# A helical minibinder against kinesin light chain

The site on this kinesin light chain, from Rotaria magnacalcarata, poses a problem of mixed chemistry. Its largely helical surface sets leucines, a methionine, an alanine and a tyrosine among lysines and glutamates. A binder has to cover the nonpolar groups without stranding the nearby charges away from water. No binding assay stands behind this account: every structure and every outcome is a model's prediction.

Target sequence: MLNKCLETQKRSLPDDHPSLVATYSHITLGLSKLHRYSEAFDIGMKALDIATKQLGDEHEQTCYLRAMLKLIADQMELH

Starting minibinder, 88 residues: SRRERVIAFLKLIVLILKAVGDDPELLEEIEELLEELEENEDELEKVAERFRKIGAKNMDKIFDKTPKSKKMEFLEGYSVVLSIRSSQ

Structure prediction before any mutation:
């Protein structure tokens, strides 16, 4: 039931909506904590693209995503 | 609590800025936020708002100077601040 409700809500939002940036950022962080760095990088880069275009390069969410992607990239290199 | 997590995050930033020592004005700004939050239990949203303005300009620099062993802790603390929105 909850999973279907979440999927329905995702379908209701435009794929470039700013609220998706926060959601994708949270998922990116969670995957990074689980050491799932390739998946985290893919989602984080999508979030960064949306944030850059919709919020701007200097927006707090955009800055956060860049920092997080730097960590993810460093971890992928070490592994 | 979120307040305690934000206090811990600001303390981490103070430690990093003191260790690096190259931006005393930023250190003063962060110390002011920490003092405000420690002295006033009802100011979490106001401190978070003020920090987000500082963070948009400075957090890449602070993150780069954060020790590798602490970078995830930094991101977790920053995430808490970003999740705190102005009251209704």
């Amino acid at each position: 039931m909850l999973n279907k409700c979440l999927e329905t809500q995702k379908r209701s939002l435009p794929d470039d909506h700013p609220s998706l940036v926060a959601t994708y950022s949270h998922i990116t962080l969670g995957l990074s904590k689980l050491h799932r760095y390739s998946e985290a990088f893919d989602i984080g880069m999508k979030a960064l693209d949306i944030a850059t275009k919709q919020l701007g390069d200097e927006h707090e969410q955009t800055c956060y995503l860049r920092a997080m992607l730097k960590l993810i990239a460093d971890q992928m290199e070490l592994h | 609590s979120r307040r305690e997590r934000v206090i811990a995050f600001l303390k981490l930033i103070v430690l990093i800025l003191k260790a690096v020592g190259d931006d005393p004005e930023l250190l003063e700004e962060i110390e002011e936020l920490l003092e405000e939050l420690e002295e006033n239990e009802d100011e979490l949203e106001k401190v978070a708002e003020r920090f987000r303005k500082i963070g948009a300009k400075n957090m890449d620099k602070i993150f780069d100077k954060t020790p590798k062993s602490k970078k995830m802790e930094f991101l977790e603390g920053y995430s808490v601040v970003l999740s705190i929105r102005s009251s209704q």

In the starting model, the binder meets the target with helices 3 and 4. Its F63, K71, M72, L75, Y78 and L82 together cover a patch that includes the target's Y64, A67, M68 and L71. Four salt bridges join binder to target: R52 to E60, D60 to R66, D64 to K70 and E76 to K33. Each trial makes one mutation in the current lead, initially the starting design, and is compared with that lead.

## The helix 4 face and helix 1

Trial 1 makes L82Q, which comes out behind in the prediction. In the current lead, L82 on helix 4 rests against the target's E60 and Y64. Glutamine replaces its branched hydrocarbon tip with an amide, which probably makes a poorer cover for the tyrosine ring. The variant cannot be placed reliably on the target, so its contacts are unknown. L82 stays.

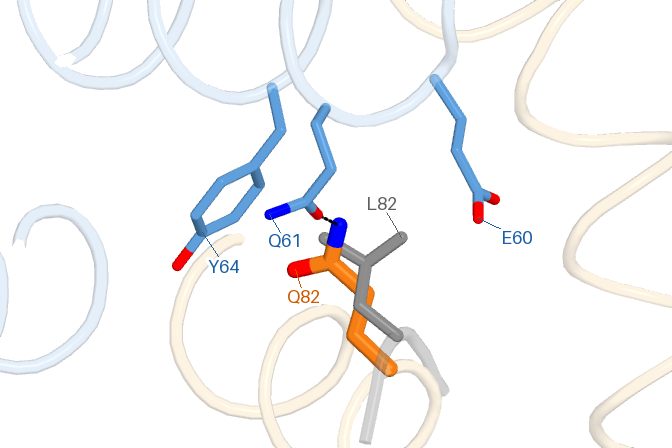
L82Q beside target residues E60, Q61 and Y64, with the old side chain gray, the new one orange and the target's residues blue. In every panel, a dashed line is a polar contact in that particular model; only those that persist from model to model count as bonds in the text.

In trial 2, L75I is about level with the current lead by the score. L75 on helix 4 touches the target's Y64, A67, M68 and L71 and makes a backbone hydrogen bond to Y64. Isoleucine keeps the first three contacts but loses L71 and the hydrogen bond. Elsewhere, binder F63 gains target K70, while binder M72 loses target S32. An aliphatic side chain of the same size seems to fill the space adequately, but with no advantage the mutation is not kept.

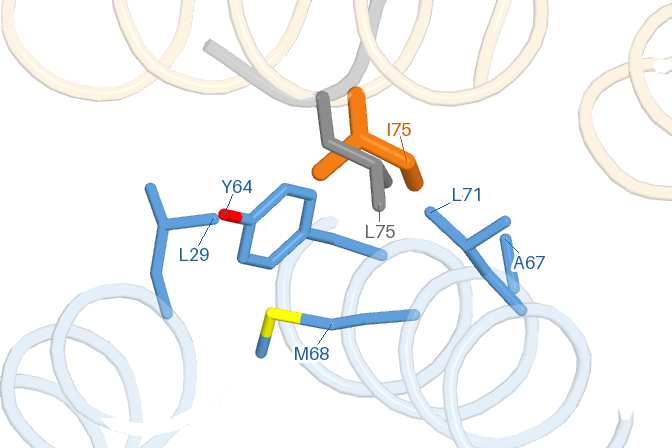
L75I among target residues L29, Y64, A67, M68 and L71.

Trial 3 introduces V20A, and the variant is superior by the score. Neither valine nor alanine at this helix 1 position makes lasting contact with the target, so the interface does not explain the gain. Alanine suits a helix better than β-branched valine does, which may help the binder's own fold. V20A joins the current lead.

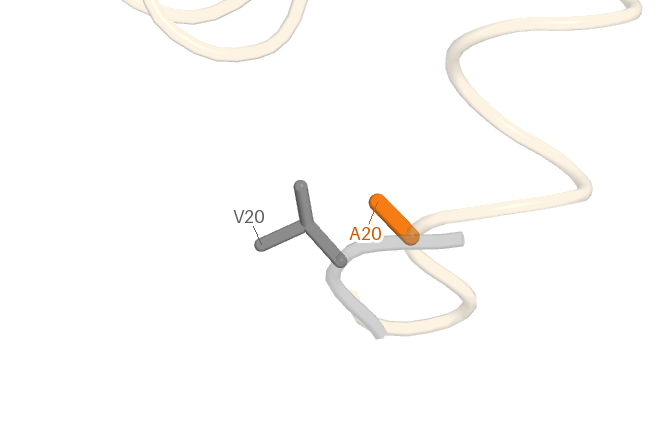
V20A, with no target residue near enough to be drawn.

L82M, in trial 4, is inferior by the score. The leucine's contacts with target E60 and Y64 give way to an uncertain binding arrangement. Methionine is nonpolar, so polarity alone cannot account for both results at this position. Like glutamine, it is unbranched and flexible, which suggests that leucine's compact shape matters. The mutation is dropped.

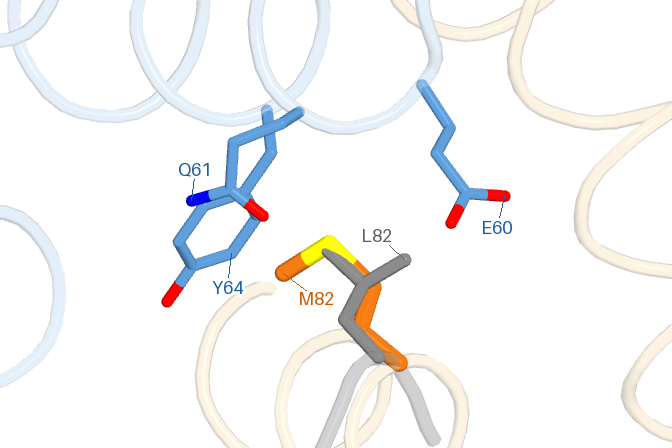
L82M next to target residues E60, Q61 and Y64.

Trial 5 tests L75H, which comes out far behind in the prediction. Leucine sits among the target's Y64, A67, M68 and L71, whereas the histidine variant finds no dependable placement. A flat, polar ring is probably a poor match for this greasy surface, where its nitrogens would have few hydrogen-bond partners. The lead keeps L75.

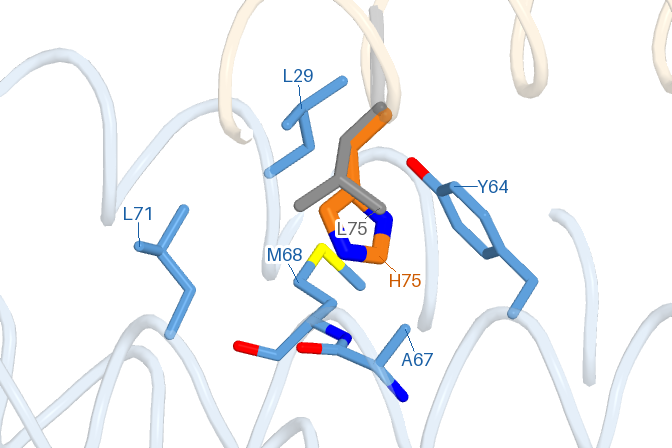
The L75H variant laid onto the earlier design's pose, with target residues L29, Y64, A67, M68 and L71.

With E76P, trial 6 gives a design that is far inferior by the score. E76 on helix 4 lies along the target's K33 and forms a salt bridge with it. Proline removes the charge, and it also lacks the backbone NH that a helix needs, so it may distort the segment carrying L75. The modelled complex becomes uncertain, and the two effects cannot be separated. E76 is retained.

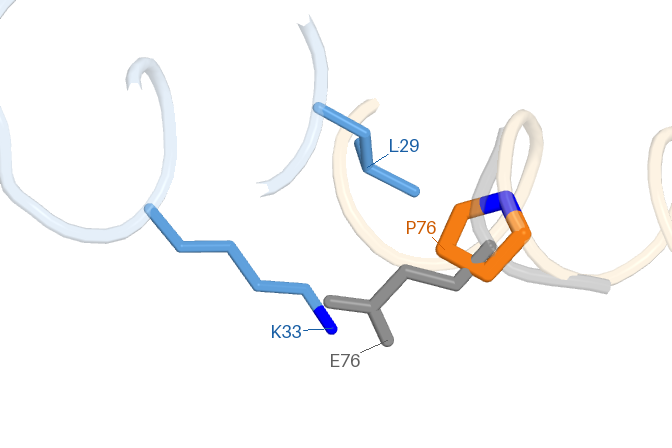
E76P facing target residues L29 and K33.

## Helices 1 and 2, and the surface around the target's C63 and A67

Trial 7 makes F9H, which comes out ahead in the prediction. Position 9 is on helix 1, and neither ring engages the target consistently. Histidine is smaller and more polar than phenylalanine and may sit differently within the binder, but no contact accounts for the result. F9H is carried forward alongside V20A.

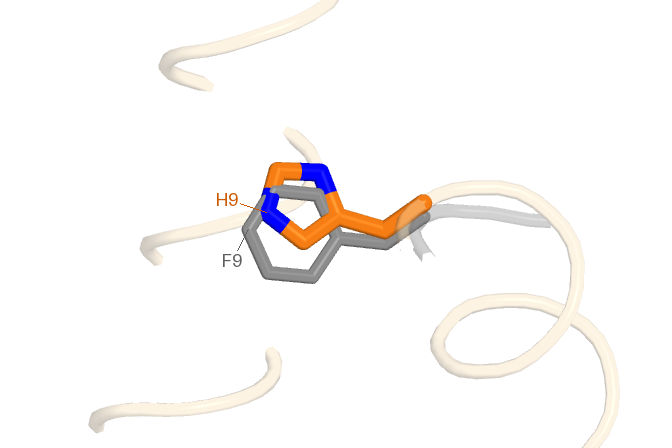
F9H, with no target residue within drawing range.

In trial 8, A56G is inferior by the score. A56 on helix 3 leans against the target's E60, while glycine only grazes E60 and C63. Binder F63 picks up target K70 and L71, but this does not make up the difference. Losing the methyl group probably leaves a gap, and glycine may also loosen the helix. The lead is unchanged.

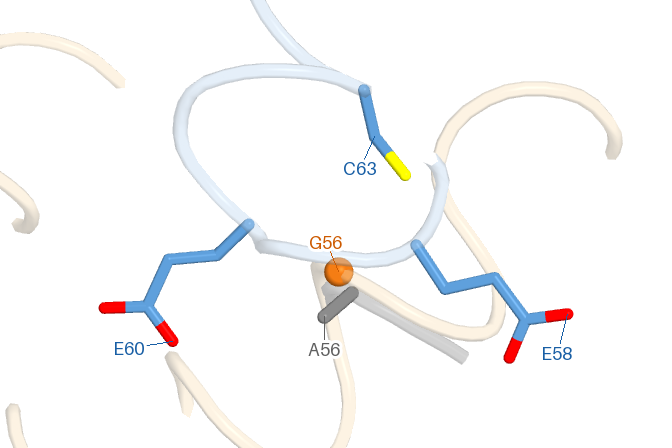
A56G near target residues E58, E60 and C63.

The mutation in trial 9 is L75W, and it falls far behind in the prediction. Leucine's fit against target Y64, A67, M68 and L71 is lost to a complex that cannot be modelled with confidence. Tryptophan is hydrophobic, but its double ring is probably too bulky here. Taken with the isoleucine and histidine results, this points to a space suited to a medium aliphatic side chain. L75 remains.

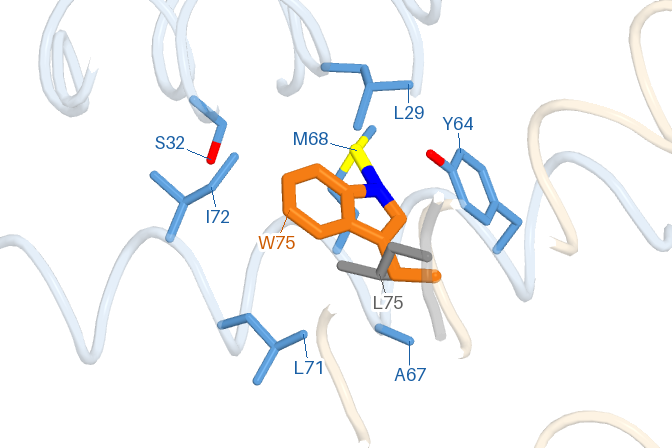
L75W surrounded by target residues L29, S32, Y64, A67, M68, L71 and I72.

Trial 10 brings in E29Q, which is superior by the score. This helix 2 position has no persistent contact with the target before or after the change. The mutation removes a negative charge while preserving size, so it could alter the binder's own charge balance, though the contacts offer no explanation. E29Q enters the current lead.

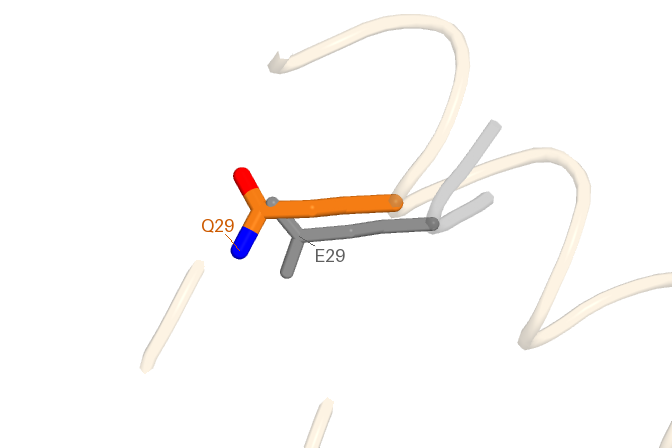
E29Q, shown without target residues because none is close.

F63V comes out behind in the prediction in trial 11. F63 on helix 3 covers the target's A67, which the shorter valine only brushes, and binder L75 loses its own contact with A67. Because alanine is so small, the binder probably has to supply the bulk that closes this part of the interface. The phenylalanine is kept.

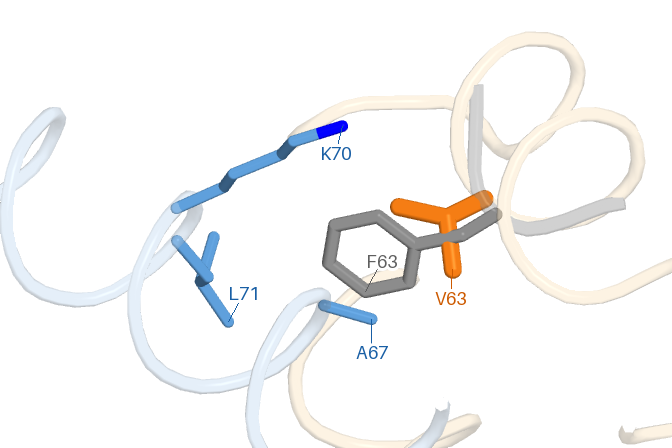
F63V opposite target residues A67, K70 and L71.

## Helix 4 along the target's Y64, L29 and K33

Trial 12 makes L82Y, which is far inferior by the score. Leucine lies against target E60 and Y64, but the tyrosine variant has no trustworthy position on the target. A long, rigid ring may be hard to accommodate between those residues. Polar, flexible and aromatic replacements have each done worse here, consistent with a preference for leucine's size and branching. L82 stays in place.

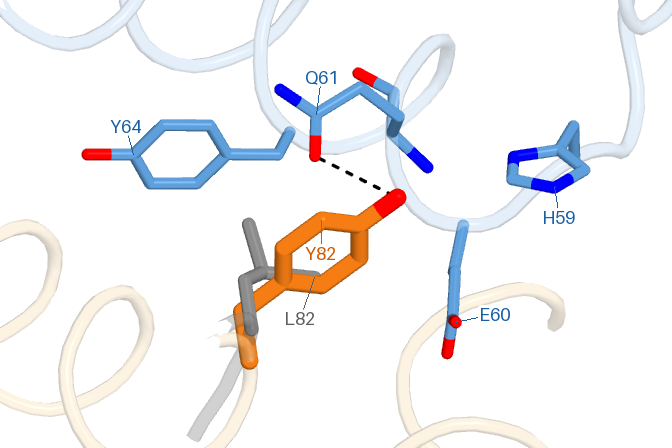
L82Y with target residues H59, E60, Q61 and Y64.

In trial 13, E76K comes out far behind in the prediction. In the current lead, E76 touches the target's L29 as well as pairing with K33. Lysine is comfortable in a helix, yet the modelled binding arrangement again becomes unreliable, plausibly because a positive charge now faces K33. Both this mutation and proline remove the carboxylate, which supports a role for the salt bridge, although each adds a liability of its own. The lead retains E76.

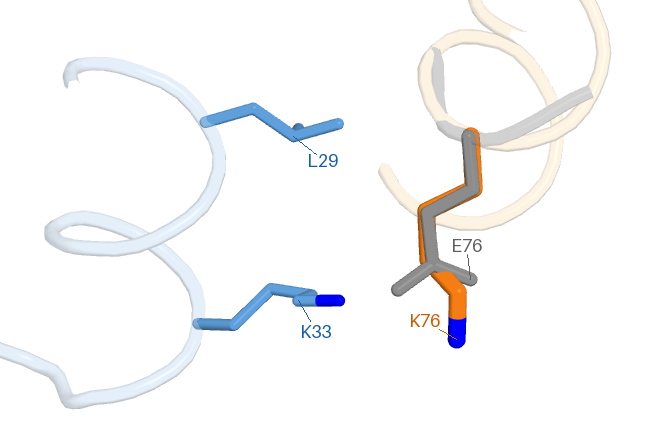
E76K across from target residues L29 and K33.

Trial 14 tests S79N, and the result is far inferior by the score. S79 on helix 4 only skims the target's L29 and Y64. Asparagine presses against both and adds a hydrogen bond to target H26, so the contacts alone do not explain the loss. The amide may crowd a tight, fairly nonpolar spot, and asparagine is also a poor helix former. A new hydrogen bond need not improve a design, and S79N is discarded.

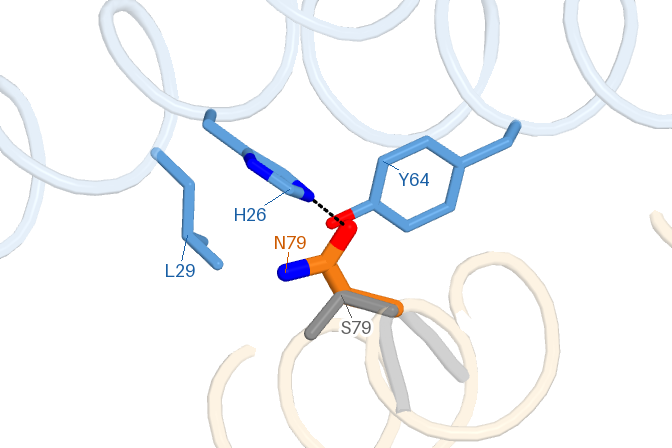
S79N beside target residues H26, L29 and Y64.

## Helix 3 along the target's K70 and E60

K65A, the mutation in trial 15, comes out ahead in the prediction. Neither residue at this helix 3 position holds a contact with the target. Its neighbor D64, however, regains the salt bridge to target K70 that was present at the start and had since lapsed. Removing the adjacent positive charge may free D64 for that pairing. K65A is added to the current lead.

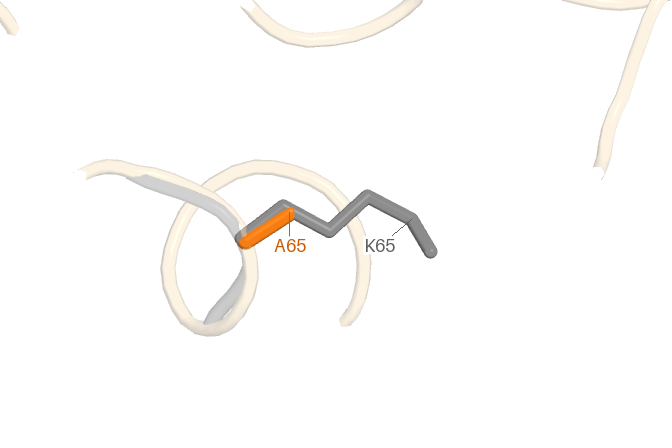
K65A, with no target residue close enough to appear.

Trial 16 makes A56T, which is superior by the score. Alanine touches the target's E60, and threonine keeps that contact while reaching C63 as well. Binder R52 no longer rests against E60, though their salt bridge survives. With glycine behind alanine and threonine ahead of it, a little more volume at this position appears to fill the interface better. A56T is kept.

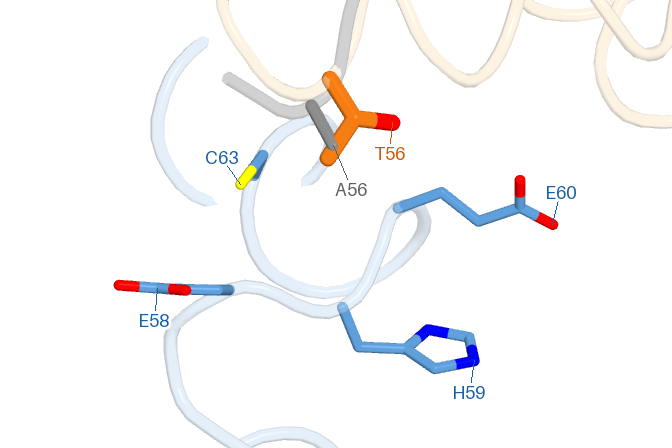
A56T next to target residues E58, H59, E60 and C63.

## The resulting interface

The best design overall carries F9H, V20A, E29Q, A56T and K65A. It comes out far ahead of the starting design in the prediction, and its interface is modelled with confidence. Of the five mutated positions, only 56 contacts the target directly.

Final sequence: SRRERVIAHLKLIVLILKAAGDDPELLEQIEELLEELEENEDELEKVAERFRKIGTKNMDKIFDATPKSKKMEFLEGYSVVLSIRSSQ

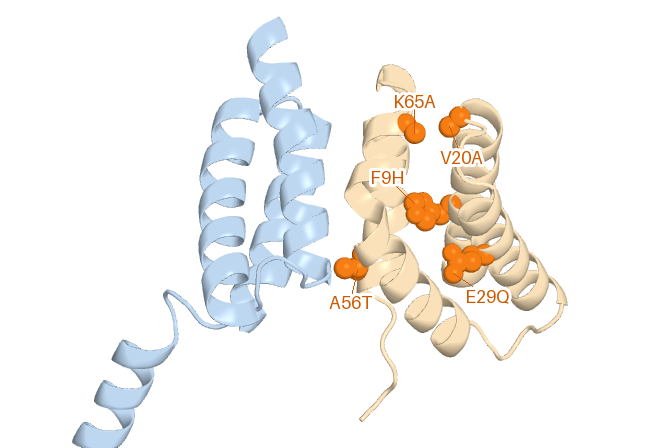
The whole final complex, with the target pale blue, the binder pale orange and the side chains that differ from the start as orange spheres.

## What the target asks of a binder

The predictions favor a closely fitted nonpolar center. Binder position 75 needs a medium aliphatic side chain, leucine or isoleucine, against target Y64, A67, M68 and L71. Position 82 does best with leucine against E60 and Y64, position 63 with the bulk of phenylalanine over A67, and position 56 with threonine against E60 and C63. The binder's M59, K71, M72 and Y78 complete this surface in the final model, but their preferences are untested.

Around that center, the models pair opposite charges. Binder E76 meets target K33, D60 and D64 meet K70, and R52 and R85 meet E60. Only E76 is probed directly, and the predictions strongly favor keeping it.

They disfavor rings at 75, glutamine, methionine or tyrosine at 82, proline or lysine at 76, asparagine in place of the small serine at 79, and cutting back to glycine at 56 or valine at 63. They also reward some changes away from the target, at 9, 20, 29 and 65, which suggests that the binder's own fold and charge deserve attention along with its contacts.